Scientist: The target is the bacterial ribosomal silencing factor RsfS: MDSKEKALKTAEFLHDKKAQDIKILELKELTIITDYFVICSAESTTQVKALAEYLQETMQQEGYKLYGIEGFSHAHWVLMDYGDVIVHIFLEETRRYYDLERLWLDAPRIQIEKITSDKSRAVYR

The starting antibody Fv, numbered sequentially along each chain, is: VH: EVQLVESGGGLVQPGGSLRLSCAASGFDIEDYFIHWVRQAPGKGLEWVAYIRLARSTTDYADSVKGRFTISADTSKNTAYLQMNSLRAEDTAVYYCSRYRITLDGPLAGDYWGQGTLVTVSS VL: DIQMTQSPSSLSASVGDRVTITCRASQAIRHLLAWYQQKPGKAPKLLIYAASTLQSGVPSRFSGSGSGTDFTLTISSLQPEDFATYYCQSVAISNTFGQGTKVEIK

Structure prediction before any mutation:
């Protein structure tokens, strides 16, 4: 399975569940940790948990193994480790505070605009 | 309790082979990077190899590339280091350790075994 | 590969001294650096990861700072159990250790 396709699919699932400000960072050439970060925001801890649960269910249906999850109970910042893709679900204020994207400012961003625009107007979920 | 136990070290002639084992308990090796790190007598630490099962990736230090192979058996929760074409400079204590990513950033080797001695001598 | 250069290679200090050890990466590694302590005959022990985050159970007299290429481990008041060899490690593109810094009793 192509790790870029996996990252795009996680972004699509998060968008379907109304995650905000979805970014994909390409880390392949920058670290051994993973190939991609997928970063998004939610407005409440309830929404953070709902996004994480939805992503876990949809990714399991696609046959992707979850290797680790951190921060779910507090739900200010949830990390979901899918191996070559790591997903970060933030409460919006927590995202601004830690500024993970600044740590990886030199990472290329993957454009996802065309994937989500028409689906949003089609009233998905 | 998290534990890592290395085994398989011993005396071997130059050109010989050994297989080291790193038996893990208290965690699943699929969830971590497993690293081998060695230390020659009186010398510093030298990274040797890692395996990341979640990405199906391995990597090796240049000094061992082509001679050593890292692998794992998830059913035994054990990582292995197959060492071929051994040289005198491979003489060292070999440690295994685990690494992962946390919310606070990359966690380095937070648990280590006690090491297994490999001596390459005629 | 990234080269990690520690300074000094060794130092002598007394109990109560402030000790500073530096580590320089040959290219930028962000905050992807760890510090370890090793006593003779023992496995390394993680002190600090992500350049400045203190590992659980490590005394607060240990601290780390720096980013990019230049990193520092500080022991604010040296204790008898702190006489050991200290290593930095890049955990970024490569997994290279520094050559070590031995801290000895003066």

Colleague: All structures and outcomes here are a model's predictions, unverified by measurement.

Scientist: Does VH R100S hurt binding?

Colleague: Yes, predicted binding falls sharply. VH R100, in CDR-H3, forms a salt bridge with target E70, and with serine the model cannot place the antibody reliably. A short, neutral side chain presumably cannot stand in for that long, positive one.

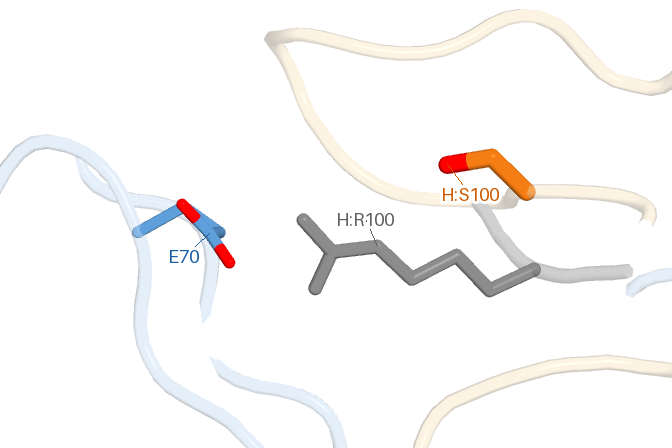
VH R100S near target E70, with the old side chain in gray, the new one in orange and target residues in blue. Dashes in these pictures mark polar contacts in a single prediction; the text follows the consensus of the predictions, so the two can differ.

Scientist: I'd welcome your opinion on whether VH L53I pushes affinity up or down.

Colleague: Far down, in the prediction. This CDR-H2 leucine makes no lasting contact with the target, yet isoleucine leaves the binding mode uncertain. Contacts don't explain it, though branching nearer the backbone might disturb the loop.

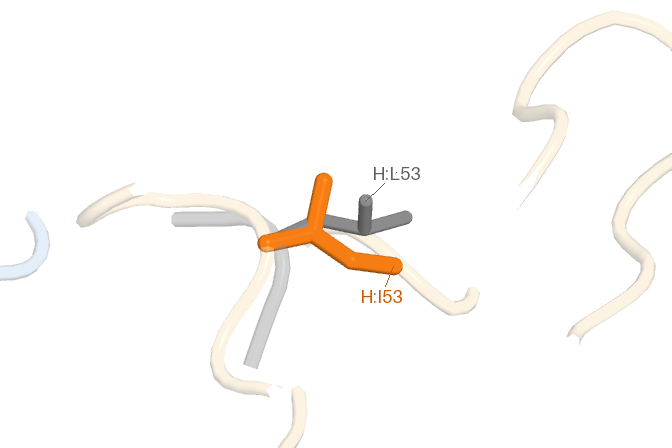
VH L53I, with no target residue near enough to draw.

Scientist: Could you help me understand how VH D31H affects recognition of the target?

Colleague: Predicted recognition improves, and this variant becomes the parent sequence. The CDR-H1 aspartate only grazes target Y67, whereas histidine rests against it and hydrogen-bonds to its backbone. That seems to outweigh a lost bond between the VH L103 backbone and target E70.

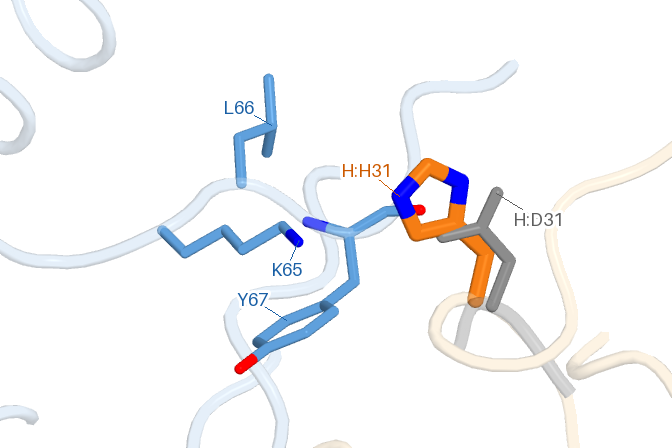
VH D31H beside target K65, L66 and Y67.

Scientist: Hypothetically, would VH Y50E make binding worse or better?

Colleague: Much worse, the model suggests. VH Y50, in CDR-H2, lies against target I32, and with glutamate no dependable complex emerges. A charged group is probably a poor substitute for an aromatic ring beside that hydrophobic loop residue.

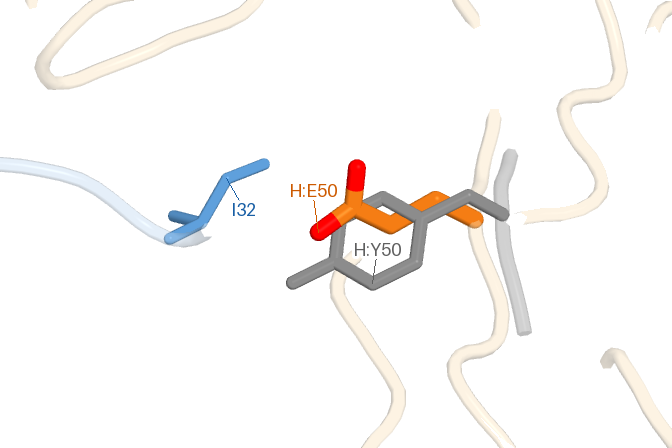
VH Y50E beside target I32.

Scientist: Does VH D104L weaken binding?

Colleague: No, it is predicted to help, and it joins the parent sequence. The CDR-H3 aspartate touches target W77, while leucine reaches both W77 and Y98. A nonpolar side chain likely suits these aromatic residues better, even though VL I93 loses contact with target L30.

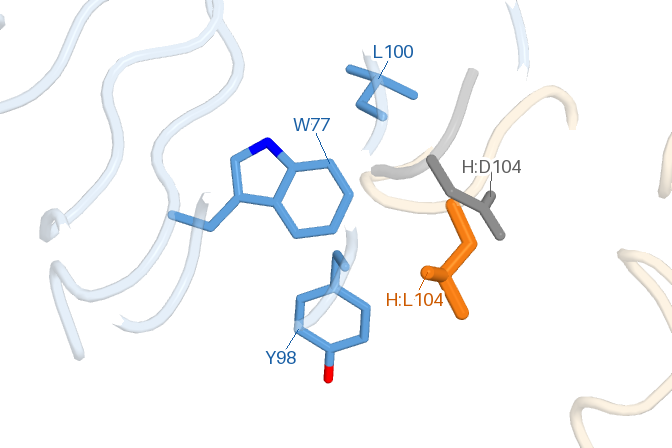
VH D104L with target W77, Y98 and L100.

Scientist: In your opinion, does VH E30W move affinity up or down?

Colleague: Computed affinity goes steeply down. VH E30, in CDR-H1, pairs with the positive charge of target K65 and leans on Y67. With tryptophan the model finds no convincing way to dock, perhaps because the large ring adds bulk and cannot make the salt bridge.

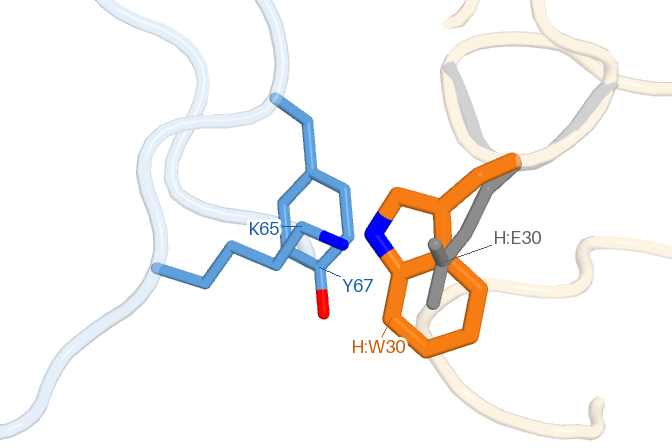
VH E30W laid onto the parent's pose, near target K65 and Y67.

Scientist: I wonder what VH H31R does to recognition.

Colleague: Predicted recognition suffers, so histidine stays. Arginine keeps both the packing against target Y67 and the hydrogen bond to its backbone, but the salt bridge from VH R100 to target E70 disappears. The cost may lie in how the longer, charged side chain affects its surroundings.

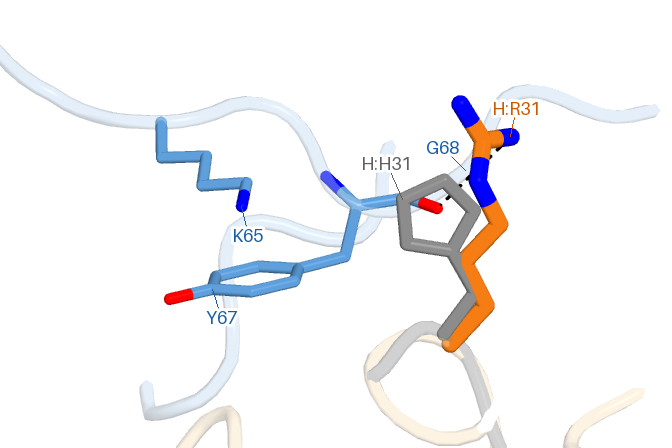
VH H31R with target K65, Y67 and G68.

Scientist: Would VH P106T make this a worse binder or a better one?

Colleague: Better, according to the model, and the parent sequence takes it on. Proline and threonine alike only brush target I33, while VH R55 loses contact with target D84 and VH L103 with target E70. The contacts don't account for the gain. Removing proline's backbone constraint may let CDR-H3 settle differently.

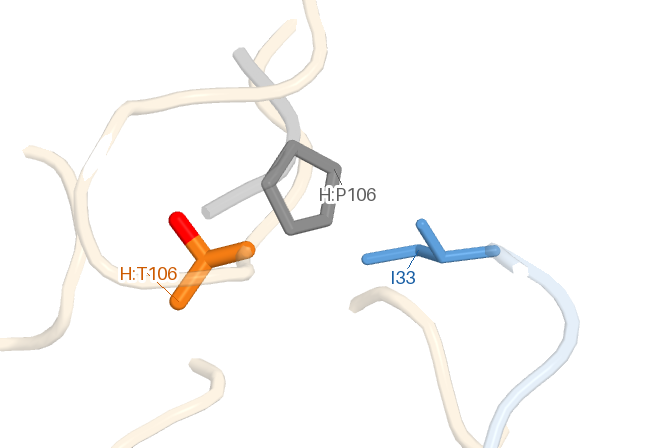
VH P106T near target I33.

Scientist: Does VL R30E harm binding?

Colleague: Yes, binding is expected to weaken. VL R30, in CDR-L1, lies on target W104 and forms a salt bridge with D106. Glutamate gives up both and puts a negative charge near that aspartate, which probably repels it.

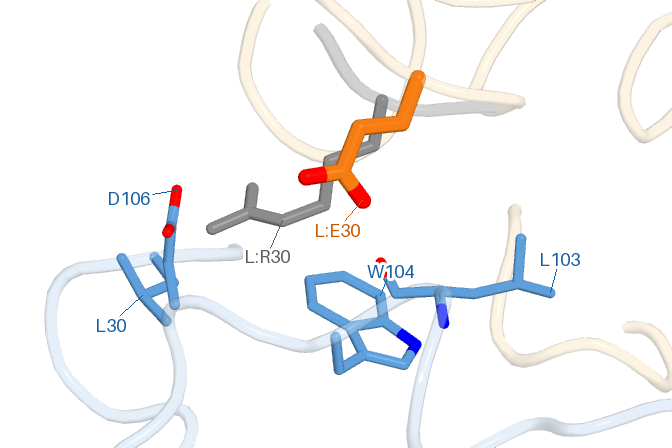
VL R30E with target L30, L103, W104 and D106.

Scientist: What is your view of VH L103E: affinity up or down?

Colleague: Up, as modelled, making this the new parent sequence. The CDR-H3 leucine sits against target W77 and L79. Glutamate keeps W77 and trades L79 for Y98, adding a hydrogen bond to the tyrosine, while VH L104 leaves W77.

VH H31 also shifts, giving up its bond to the target Y67 backbone, touching G68 and E70, and hydrogen-bonding to D81. The benefit may come from either the new polar contact or this rearrangement.

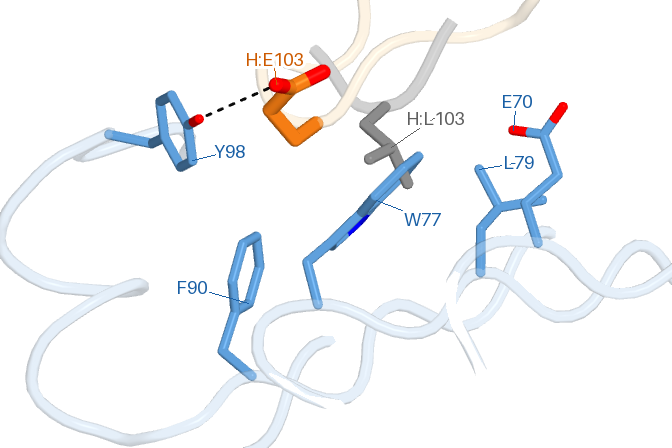
VH L103E with target E70, W77, L79, F90 and Y98.

Scientist: Help me understand the effect of VH R52H on recognition.

Colleague: Recognition suffers badly in the prediction. VH R52, in CDR-H2, makes a salt bridge with target D81, which the shorter, mostly neutral histidine hardly reaches. VH H31 also loses its hydrogen bond to D81 and its contact with target E70. VH R55 picks up a salt bridge to D81, but that apparently cannot compensate.

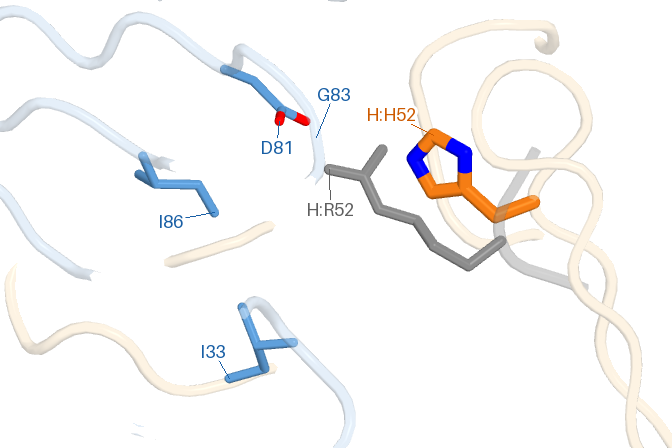
VH R52H with target I33, D81, G83 and I86.

Scientist: Suppose we make VH E103W. Is binding worse or better?

Colleague: Far worse, by the model's estimate. Tryptophan lies against target E70, G71 and W77, but loses glutamate's hydrogen bond to Y98. VH H31 returns to the target Y67 backbone, leaving G68, E70 and D81. The bulky ring seems to undo the arrangement that glutamate supports.

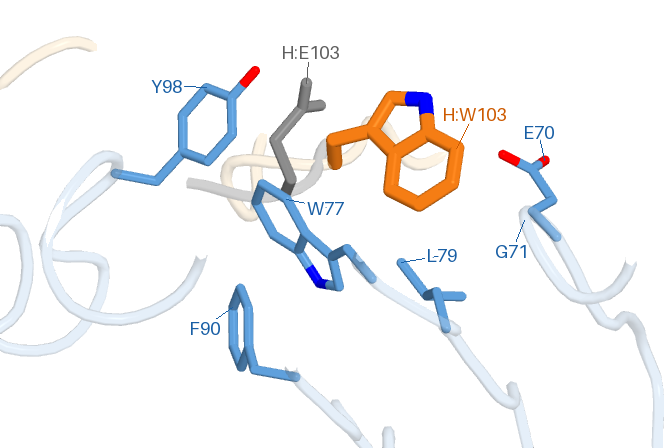
VH E103W with target E70, G71, W77, L79, F90 and Y98.

Scientist: Does going back to aspartate with VH H31D hurt binding?

Colleague: Yes, the predicted loss is large. Histidine touches target Y67, G68, E70 and D81, with a hydrogen bond to D81, while aspartate keeps only G68. The hydrogen bonds from VH Y32 to target E70 and from VH E103 to target Y98 vanish too. A negative charge is plausibly unwelcome near E70 and D81.

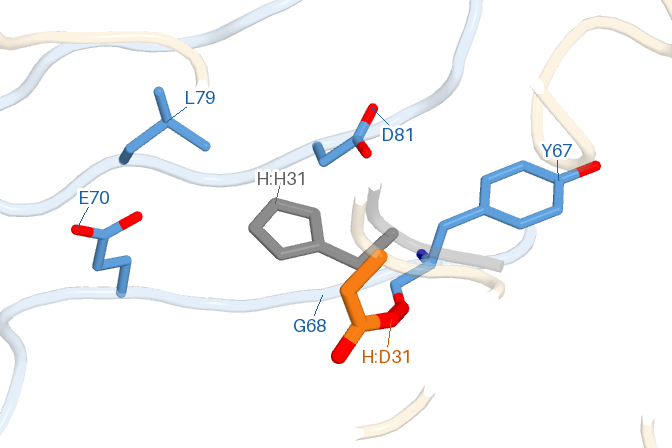
VH H31D with target Y67, G68, E70, L79 and D81.

Scientist: I'd like your opinion on whether VH T102V sends affinity up or down.

Colleague: Well down; the model predicts a large drop. The CDR-H3 threonine just skims target W77 and H88, and valine just skims L79, so direct contacts say little. VH H31 again withdraws from target G68, E70 and D81. Since the two side chains are similar in shape, threonine's hydroxyl may help organise the loop.

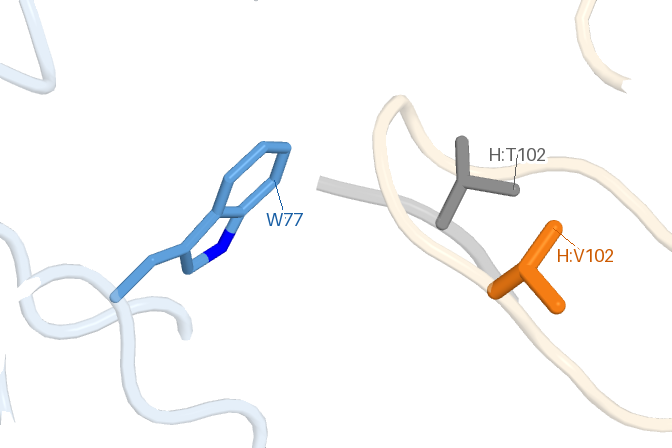
VH T102V near target W77.

Scientist: How does VL R30T affect recognition of the target?

Colleague: Predicted recognition looks essentially the same, and the parent sequence keeps arginine. Threonine loses the contact with target W104 and the salt bridge with D106. Elsewhere, VH E103 loses its bond to target Y98, and the backbone bond to target W104 passes from VH G105 to VH L104. The salt bridge seems dispensable, which points to repulsion as the trouble with glutamate at VL position 30.

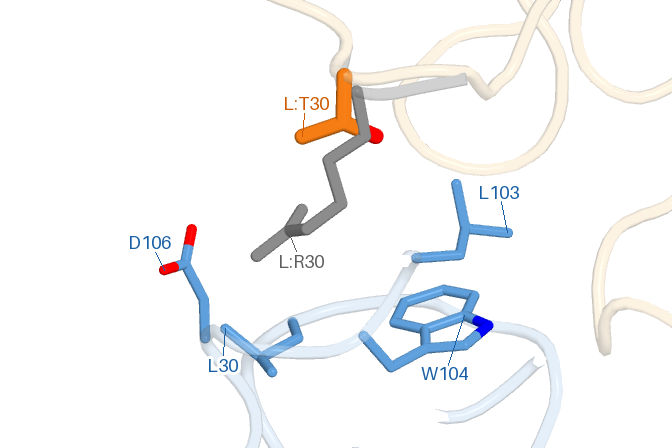
VL R30T with target L30, L103, W104 and D106.

Scientist: Hypothetically, would VH E103R leave binding worse or better?

Colleague: Worse, the prediction says. Arginine rests on target W77 and L79 and hydrogen-bonds to the W77 backbone, but gives up Y98. As with tryptophan, VH H31 leaves target G68, E70 and D81. A new salt bridge between VH R55 and target D84 does not appear to make up for it.

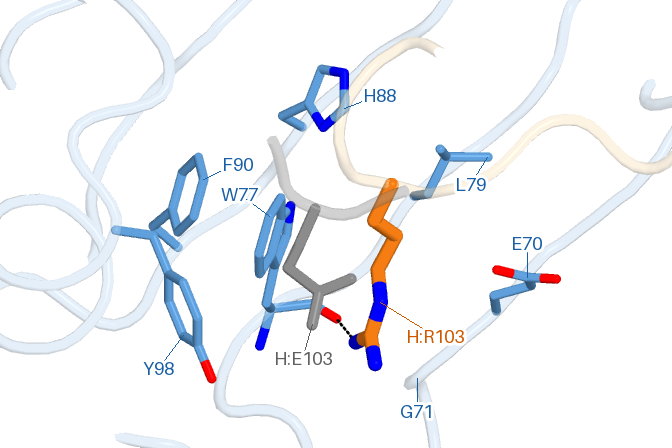
VH E103R with target E70, G71, W77, L79, H88, F90 and Y98.

Scientist: Does VH L107W hurt binding?

Colleague: Yes, modelled binding is far weaker. Either side chain at this CDR-H3 position meets target I32 and I33. With tryptophan, though, VH F33 loses I32, and the hydrogen bonds from VH E103 to target Y98 and from the VH G105 backbone to target W104 break. The larger ring probably crowds its neighbours.

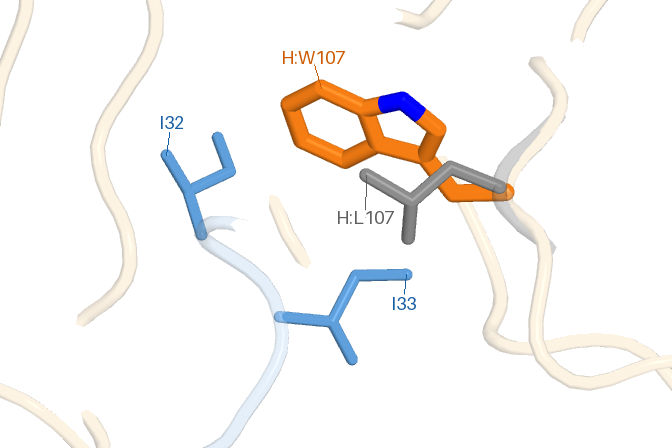
VH L107W beside target I32 and I33.

Scientist: Which design comes out best overall?

Colleague: The one carrying VH D31H, L103E, D104L and P106T. It is predicted to bind far better than the starting antibody, with a confidently modelled interface.

Its sequence is: VH: EVQLVESGGGLVQPGGSLRLSCAASGFDIEHYFIHWVRQAPGKGLEWVAYIRLARSTTDYADSVKGRFTISADTSKNTAYLQMNSLRAEDTAVYYCSRYRITELGTLAGDYWGQGTLVTVSS VL: DIQMTQSPSSLSASVGDRVTITCRASQAIRHLLAWYQQKPGKAPKLLIYAASTLQSGVPSRFSGSGSGTDFTLTISSLQPEDFATYYCQSVAISNTFGQGTKVEIK

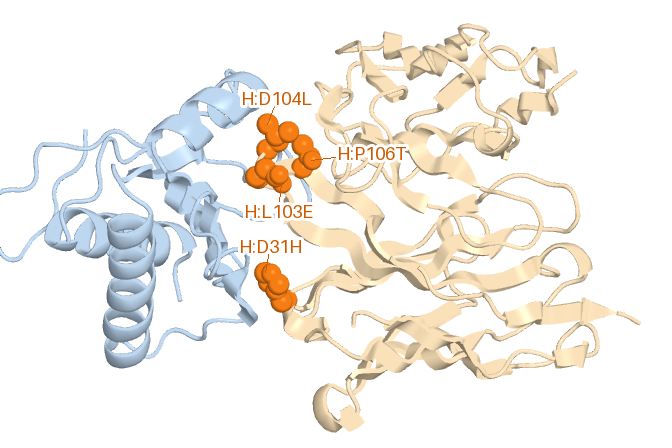
The final complex, with the target in pale blue, the binder in pale orange and side chains that differ from the start as orange spheres.

Scientist: So what does this target want from a binder?

Colleague: The predictions favor hydrophobic cover for target I32 and I33, supplied by VH F33, Y50, I101 and L107. They also favor complementary charges: VH E30 for target K65, VH R52 for target D81, and VH R55, which is never replaced, for target D35. Histidine is preferred at VH position 31, near target Y67, E70 and D81. Around target Y98, the model prefers a hydrogen-bonding glutamate at VH 103 and a nonpolar leucine at VH 104.

VH L53, T102 and T106 seem to matter despite little direct contact, perhaps through loop shape. VH R100 looks important in the starting antibody, although its salt bridge is not among the final contacts. VL position 30 tolerates arginine or threonine.

The predictions argue against acidic side chains at VH 31, VH 50 and VL 30, tryptophan at VH 30, 103 and 107, and arginine at VH 31 and 103. Even conservative replacements such as VH L53I and T102V can be costly in the model.